A glutamine on a helix of the target, a DUF6594 domain-containing protein from Hypocreales, lay in the middle of the site covered by a designed nanobody. All structures and outcomes described here came from computational prediction, and none was tested by experiment.

The target sequence: MDVENGTGREGFPRLARRMAETPDYETFVFRKFDRLSARNLLHLESKLAYLEWQLDKADEQAAASPDNETLRSLRVWEAFEENSKHAGRLEQTRMKIAEDIRETLKEYRKICCIVS

The starting nanobody: QVQLQESGGGLVQAGGSLRLSCAASGSFDYETILTWYRQAPGKQREWVATMFSYGLLSYASSVEGRFTLSRDNAKNTVYLQMNSLKPEDTAVYYCNLATRGTEYWGQGTQVTVSS

Predicted complex (target, then binder):
């Protein structure tokens, strides 16, 4: 027996050959992870659509507001950021939804890069 | 089909309090946004407060600090606690429930704040 560490005298070439000779294991494993990845992508897409709807409703209410700071926060980032620090303001809700969208897009793009 | 019923309105003196209820009847499985609006005679309908998903609450600047939203999921009811009421708060208060596909409106409840 030439093998002391389980890879043998030929090392990686022999190990690679044994993995290739395992019928359907690699295809089965890749298909299972592909299905789980597809389910996760669909879940994230559904979450993004929901968050987008929530943000659209919040933006609509902001645009209809008589409050100058709320209106300014639709057009000026620094106003949006400052006003979002105050509980009860619509800007805080808009910022929290926007941050959740950003985090969800990060997860989505990680999965898309792996699958493609 | 969802039906909304507002209640809790009435006549109150300035500085007083009222709690409005918006009860939803029927079943729905969708995430919703619940909004209170008000409309005084001869004026445009005004946004008052919104309960977004995940417990995010937002208020119009005219009511912030005086009005508070809460929810009782078991009763499928959202409450608007109105404190330190002013005559300018006099209006018909409407509950709106929005889903991604449609909106539902209640018939309104009258709030009158006397000086």

With each chain numbered sequentially, not by an antibody scheme, that glutamine was Gln61. It formed hydrogen bonds with the binder's Thr35 and Thr50 and lay against framework Trp47. The binder's CDR1 and CDR3 loops met target Tyr50, Trp53 and Lys57 along the same helix, while CDR2 reached across to target Gly88, Leu90 and Thr93. Each round was made from, and compared with, the best design so far, called the baseline.

Round 1 put glycine in place of Arg100 in the binder's CDR3, and the mutation was predicted to be severely damaging. The arginine had rested against target Trp53, whereas the variant could not be placed reliably on the target. Glycine has no side chain to cover an indole ring and also makes a loop more flexible, so either effect may have contributed.

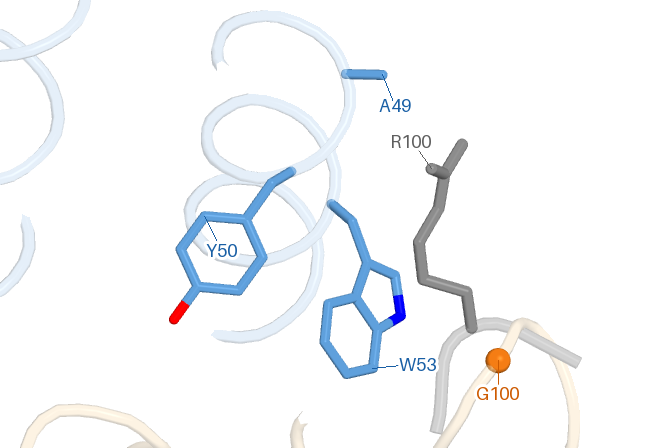
Glycine (orange) in place of the binder's Arg100 (gray), with target Ala49, Tyr50 and Trp53 in blue. Only one of the repeated predictions is pictured each time, with dashes for its possible hydrogen bonds; the text follows the consensus of the predictions, so the two can differ.

In round 2, aspartate in place of Glu31 in CDR1 left predicted binding essentially unchanged. The glutamate had both touched target Tyr50 and formed a hydrogen bond with it, and the shorter acid kept only the packing. That hydrogen bond therefore seemed to be worth little. The starting design remained the baseline.

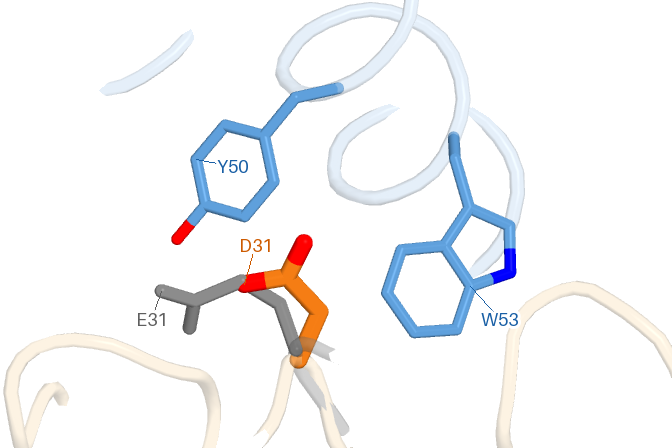
Aspartate in place of the binder's Glu31, with target Tyr50 and Trp53.

Round 3 tried lysine in place of Glu31, which was expected to enhance affinity. Lysine also lay against target Tyr50 without a hydrogen bond, and its long, positively charged side chain may suit an aromatic ring better than an acid does. Elsewhere, binder Thr35 settled against target Gln61, binder Glu46 met target Pro66, and a hydrogen bond joined the backbones of binder Trp47 and target Ala64, although the backbone bond from binder Ser53 to target Gln54 disappeared. Some of the gain may have come from this wider adjustment. Lys31 was carried forward.

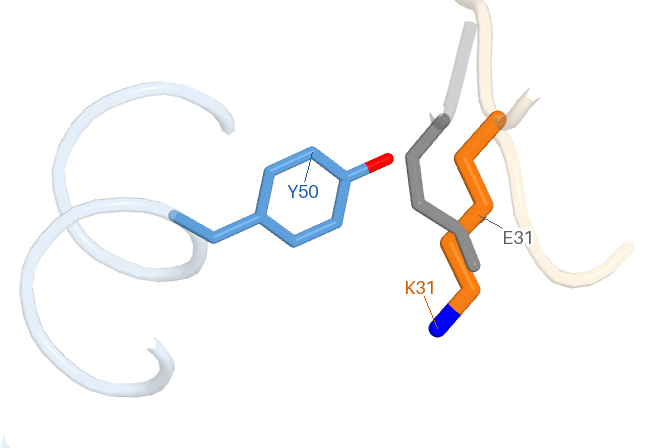
Lysine in place of the binder's Glu31, beside target Tyr50.

Round 4 combined leucine in place of Ser58 in CDR2 with asparagine in place of Arg100, and the calculation strongly disfavored the pair. In the baseline, the serine had sat against target Leu90 and formed a hydrogen bond with Thr93, while the arginine covered target Tyr50 and Trp53. No dependable complex emerged for the variant. Leucine lacks a hydroxyl and asparagine lacks arginine's reach, but the harm could not be apportioned between them.

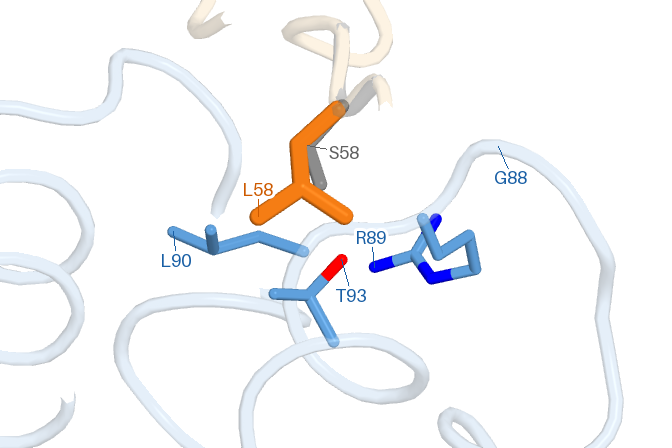
Leucine in place of the binder's Ser58, laid onto the earlier design's pose, with target Gly88, Arg89, Leu90 and Thr93.

With valine in place of Ile33 in CDR1, round 5 was inferior by the score. Isoleucine had spanned target Trp53, Gln54 and Lys57, but valine, one carbon smaller, reached only Trp53. Binder Ala98 gained contact with that tryptophan and binder Ser53 recovered its backbone bond to Gln54, yet binder Trp47 let go of target Ala64 and binder Thr35 no longer pressed against target Gln61. The position appeared to need a side chain with more reach.

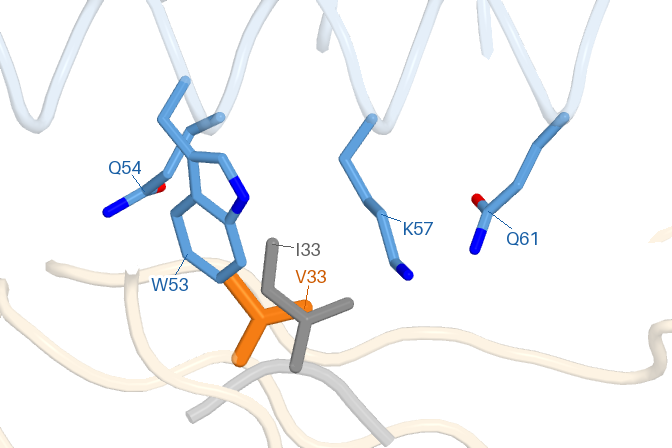
Valine in place of the binder's Ile33, with target Trp53, Gln54, Lys57 and Gln61.

Asparagine in place of Thr32 in CDR1, the mutation of round 6, was predicted to be tolerated. Threonine had made no lasting contact, and asparagine only grazed target Tyr50. Backbone hydrogen bonds formed from binder Lys31 and Ser53 to target Gln54, and binder Phe52 met target Lys57, while the contacts gained in round 3 were lost. These changes may have roughly cancelled, and the mutation was not kept.

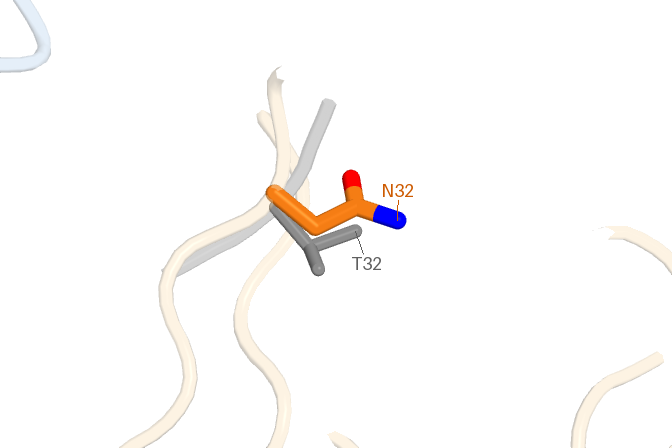
Asparagine in place of the binder's Thr32, with no target residue near enough to draw.

Round 7 placed aspartate in the binder in place of Ser58, and predicted binding was greatly reduced. Serine had fitted against target Leu90 while bonding to Thr93, but the variant had no convincing bound arrangement. A likely reason was the cost of stripping water from a carboxylate to hold it beside a hydrophobic leucine.

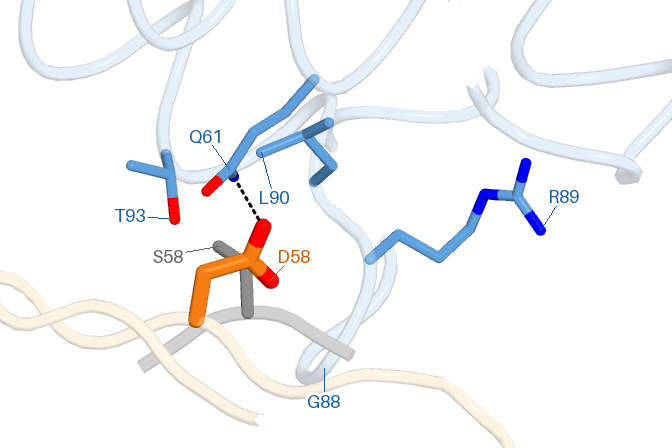
Aspartate in place of the binder's Ser58, with target Gln61, Gly88, Leu90 and Thr93.

Round 8 introduced tyrosine in place of Phe52 and asparagine in place of Ser58, both in CDR2, and came out level with the baseline by the score. Phenylalanine had lain against target Ala58, Leu90 and Thr93; tyrosine exchanged Leu90 for Ile97 and formed a hydrogen bond with target Gln61. Asparagine preserved the serine's contacts and added bonds to the backbone of target Gly88 and Arg89. The binder shifted, bringing its Tyr30 onto the target helix but parting its Thr35 from Gln61 and its Glu46 from target Pro66. New hydrogen bonds thus seemed to bring no net benefit when they came at the expense of existing contacts. Neither mutation was retained.

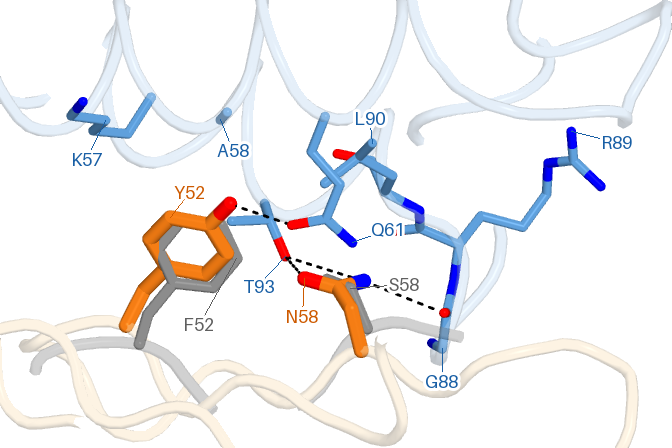
Tyrosine in place of the binder's Phe52 and asparagine in place of its Ser58, with target Ala58, Gln61, Gly88, Arg89, Leu90 and Thr93.

In round 9, aspartate in place of Glu103 in CDR3 was predicted to be advantageous. The glutamate had formed a salt bridge with target Lys57 but also lay near the negative charge of target Glu60. Aspartate kept the bridge without that close approach in this model, suggesting that a shorter acid preserved the attraction with less repulsion. Asp103 joined Lys31 in the baseline.

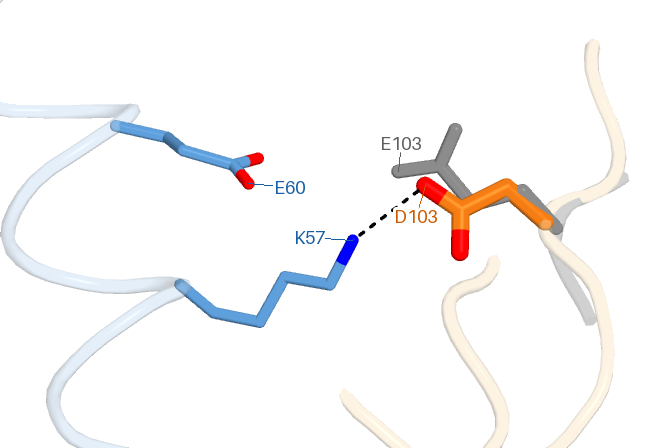
Aspartate in place of the binder's Glu103, with target Lys57 and Glu60.

Round 10 paired proline in place of Ile33 with aspartate in place of Ser53, a combination expected to reduce affinity sharply. In the baseline, the isoleucine had covered target Trp53, Gln54 and Lys57, and the CDR2 serine had formed hydrogen bonds with target Tyr50 and Gln54. The variant's position on the target was left uncertain. Proline may have distorted CDR1, or aspartate may have fitted poorly where a small neutral hydroxyl had served; neither was tried alone.

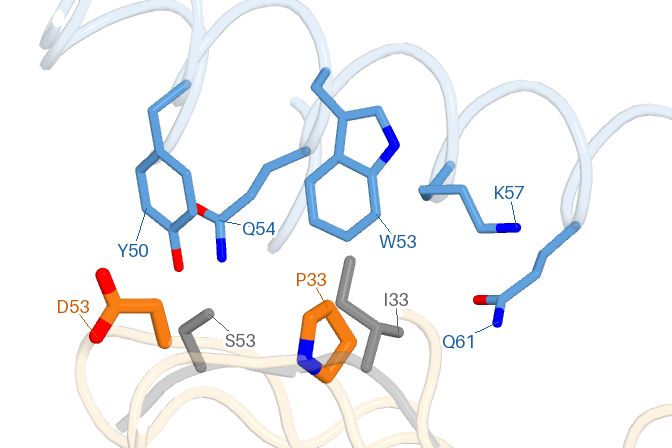
Proline in place of the binder's Ile33 and aspartate in place of its Ser53, with target Tyr50, Trp53, Gln54 and Lys57.

Round 11 returned to asparagine in place of Thr32, and on this baseline it was heavily disfavored by the calculation. As before, a residue with no stable contact gave way to one that merely brushed target Tyr50. Binder Tyr59 gained packing against target Gly88, while binder Trp47 lost its hold on target Ala64 and binder Thr35 its packing against target Gln61. Similar losses had occurred in round 6, so the contacts did not explain the much larger penalty. With only Asp103 distinguishing the two backgrounds, the result warned against assuming that a tolerated mutation will stay tolerated.

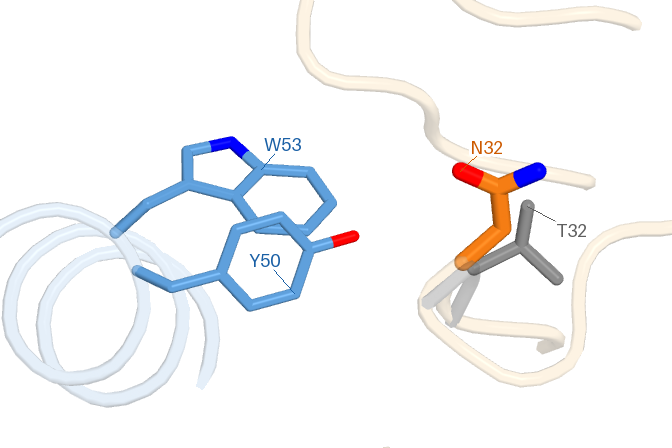
Asparagine in place of the binder's Thr32, with target Tyr50 and Trp53.

Proline in place of Tyr30 in CDR1 made no appreciable difference to predicted binding in round 12. The tyrosine had only skimmed target Tyr50, and proline made no persistent contact. This ring at the edge of the interface appeared dispensable, but removing it offered nothing, and the baseline stood.

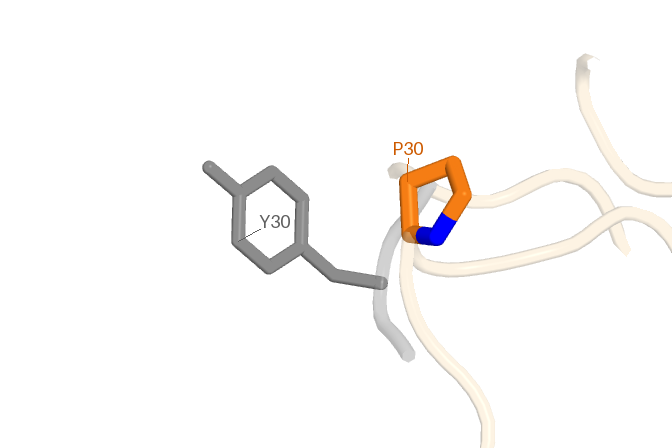
Proline in place of the binder's Tyr30, with the old binder laid onto the new pose and no target residue near enough to draw.

Round 13 brought glutamine in place of Ile33 and glycine in place of Thr102, and predicted binding was improved. Where isoleucine had offered nonpolar contact to target Trp53, Gln54 and Lys57, glutamine formed hydrogen bonds with target Gln61 and the backbone of Gln54. Binder position 102, in CDR3, had no stable contact before or after. Packing was lost between binder Thr35 and Gln61 and between binder Ser61 and target Asp67. A long side chain ending in an amide, able both to donate and to accept hydrogen bonds, was a plausible source of the gain, though glycine could have helped by relaxing its loop. Both mutations entered the baseline.

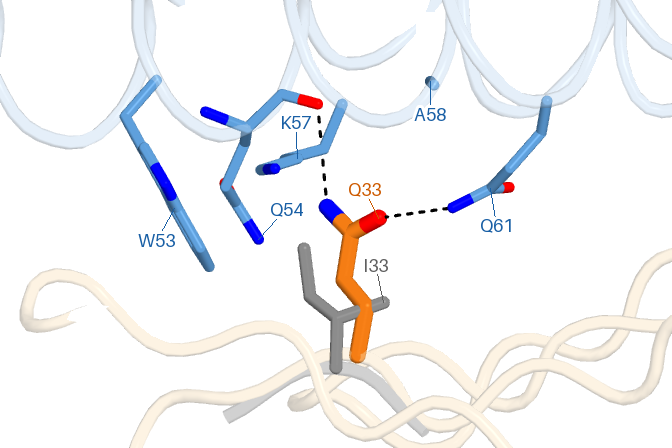
Glutamine in place of the binder's Ile33, with target Trp53, Gln54, Lys57 and Gln61.

In round 14, threonine in place of Leu57 in CDR2 and isoleucine in place of Thr99 in CDR3 were together predicted to be tolerated. Old and new residues alike made only glancing contact, position 57 with target Gly88 and position 99 with target Trp53. Changes in polarity probably mattered little for side chains so lightly engaged, and neither was adopted.

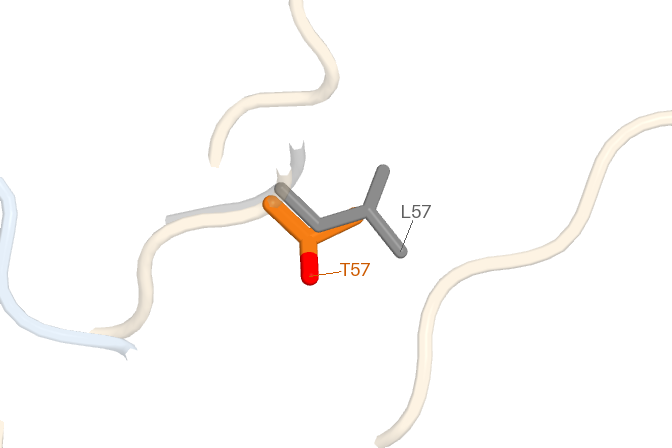
Threonine in place of the binder's Leu57, with no target residue close enough to show.

Round 15, with valine in place of Thr50 in CDR2, was far inferior by the score. Threonine had nestled against target Gln61 and formed a hydrogen bond with it, and the variant yielded no trustworthy binding mode. Valine has nearly the same shape but carries a methyl where threonine has a hydroxyl, so the comparison pointed to the hydrogen bond as the important feature.

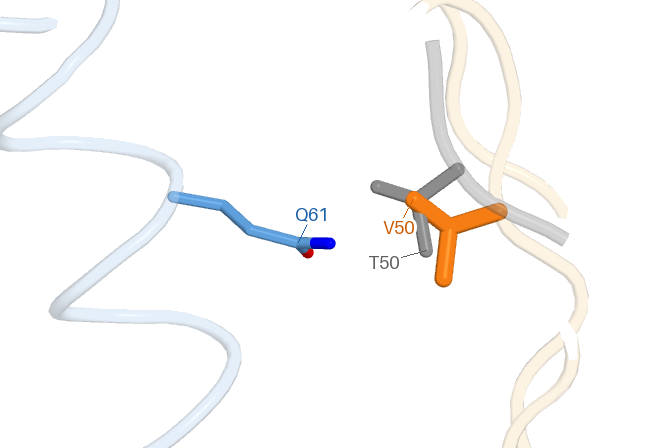
Valine in place of the binder's Thr50, beside target Gln61.

Tyrosine in place of Leu57 and leucine in place of Tyr59, tried together in round 16, were predicted to be highly damaging. Binder Leu57 had scarcely reached target Gly88, whereas the backbone of binder Tyr59 had formed a hydrogen bond with that glycine's backbone. The variant could not be positioned with confidence. A backbone bond needs no particular side chain, so any disruption was presumably indirect, perhaps through the shape of CDR2, and could not be assigned to either mutation.

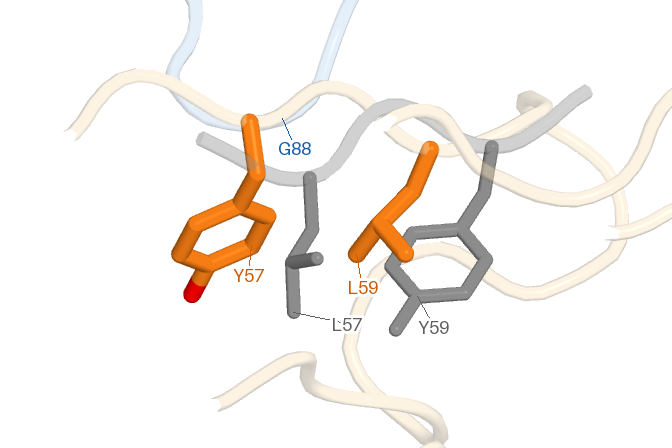
Tyrosine in place of the binder's Leu57 and leucine in place of its Tyr59, with target Gly88.

Round 17 tested arginine in place of Leu57, which the calculation neither favored nor disfavored. Like leucine, arginine made only marginal contact with target Gly88. Together with the earlier threonine, this suggested that the binder's side chain here faced mostly solvent and could vary in size and charge. Leucine stayed.

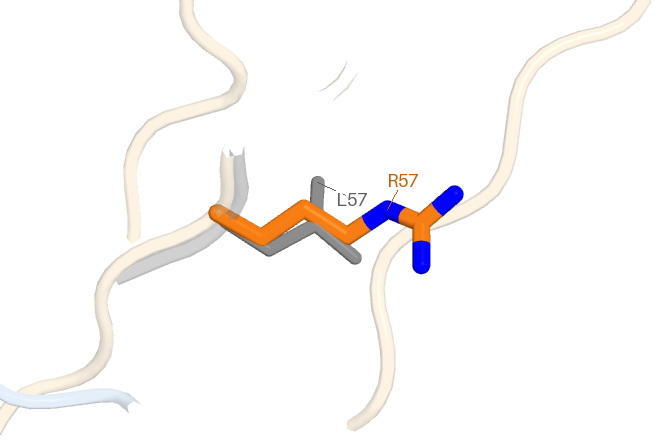
Arginine in place of the binder's Leu57, with no target residue within drawing distance.

In round 18, arginine in place of Ser58 was expected to reduce affinity greatly. The serine's fit against target Leu90 and its bond to Thr93 gave way to a complex too uncertain to interpret. Arginine was probably too bulky for the space and, like aspartate, costly to bury. Of the replacements tried here, only the small, neutral, polar asparagine had been tolerated, and that alongside another mutation.

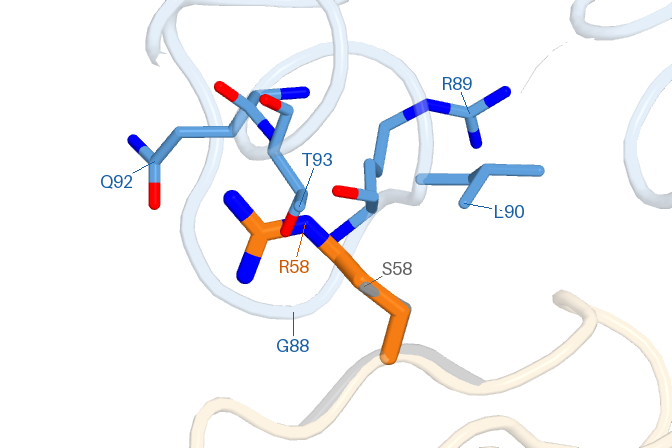
Arginine in place of the binder's Ser58, laid onto the earlier design's pose, with target Gly88, Arg89, Leu90, Gln92 and Thr93.

The best design overall was the baseline set in round 13, carrying lysine in place of Glu31, glutamine in place of Ile33, glycine in place of Thr102 and aspartate in place of Glu103. It was far superior to the starting nanobody by the score, and its interface was predicted with confidence.

The final nanobody: QVQLQESGGGLVQAGGSLRLSCAASGSFDYKTQLTWYRQAPGKQREWVATMFSYGLLSYASSVEGRFTLSRDNAKNTVYLQMNSLKPEDTAVYYCNLATRGGDYWGQGTQVTVSS

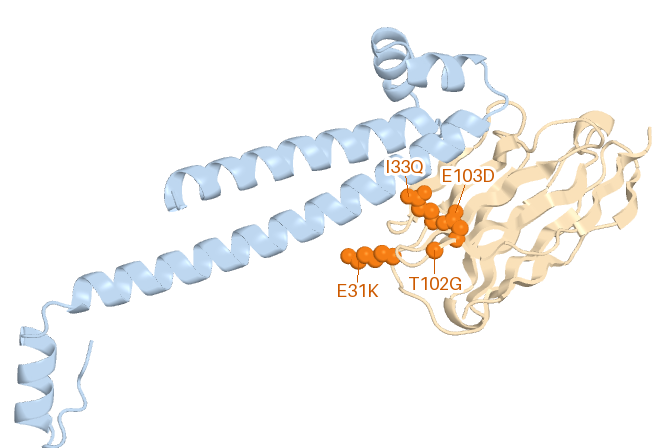
The whole final complex, with the target in pale blue, the binder in pale orange and the side chains that differ from the start as orange spheres.

Against this target, the predictions favored a binder that surrounded target Gln61 with neutral hydrogen-bonding side chains: threonines at binder positions 35 and 50, and glutamine at 33, which was assessed only together with Gly102. Beside target Leu90 and Thr93, they favored a small, uncharged, polar residue at binder position 58, with the rings of binder Trp47 and Phe52 packed nearby and backbone bonds from binder Trp47 and Tyr59 to target Ala64 and Gly88. The target's aromatic patch of Tyr50 and Trp53 was best matched by long, positively charged side chains at binder positions 31 and 100. Target Lys57 was best served by a short acid at binder position 103, although that aspartate still lay near target Glu60 in the final model.

The changes to avoid, by these predictions, were removing the hydroxyl at binder position 50, putting a charged or bulky residue at 58, stripping the side chain from 100 and shortening 33 to valine. Binder positions 30, 57 and 99 accepted some substitutions without predicted gain, whereas asparagine at 32 was a risk despite having almost no contact with the target.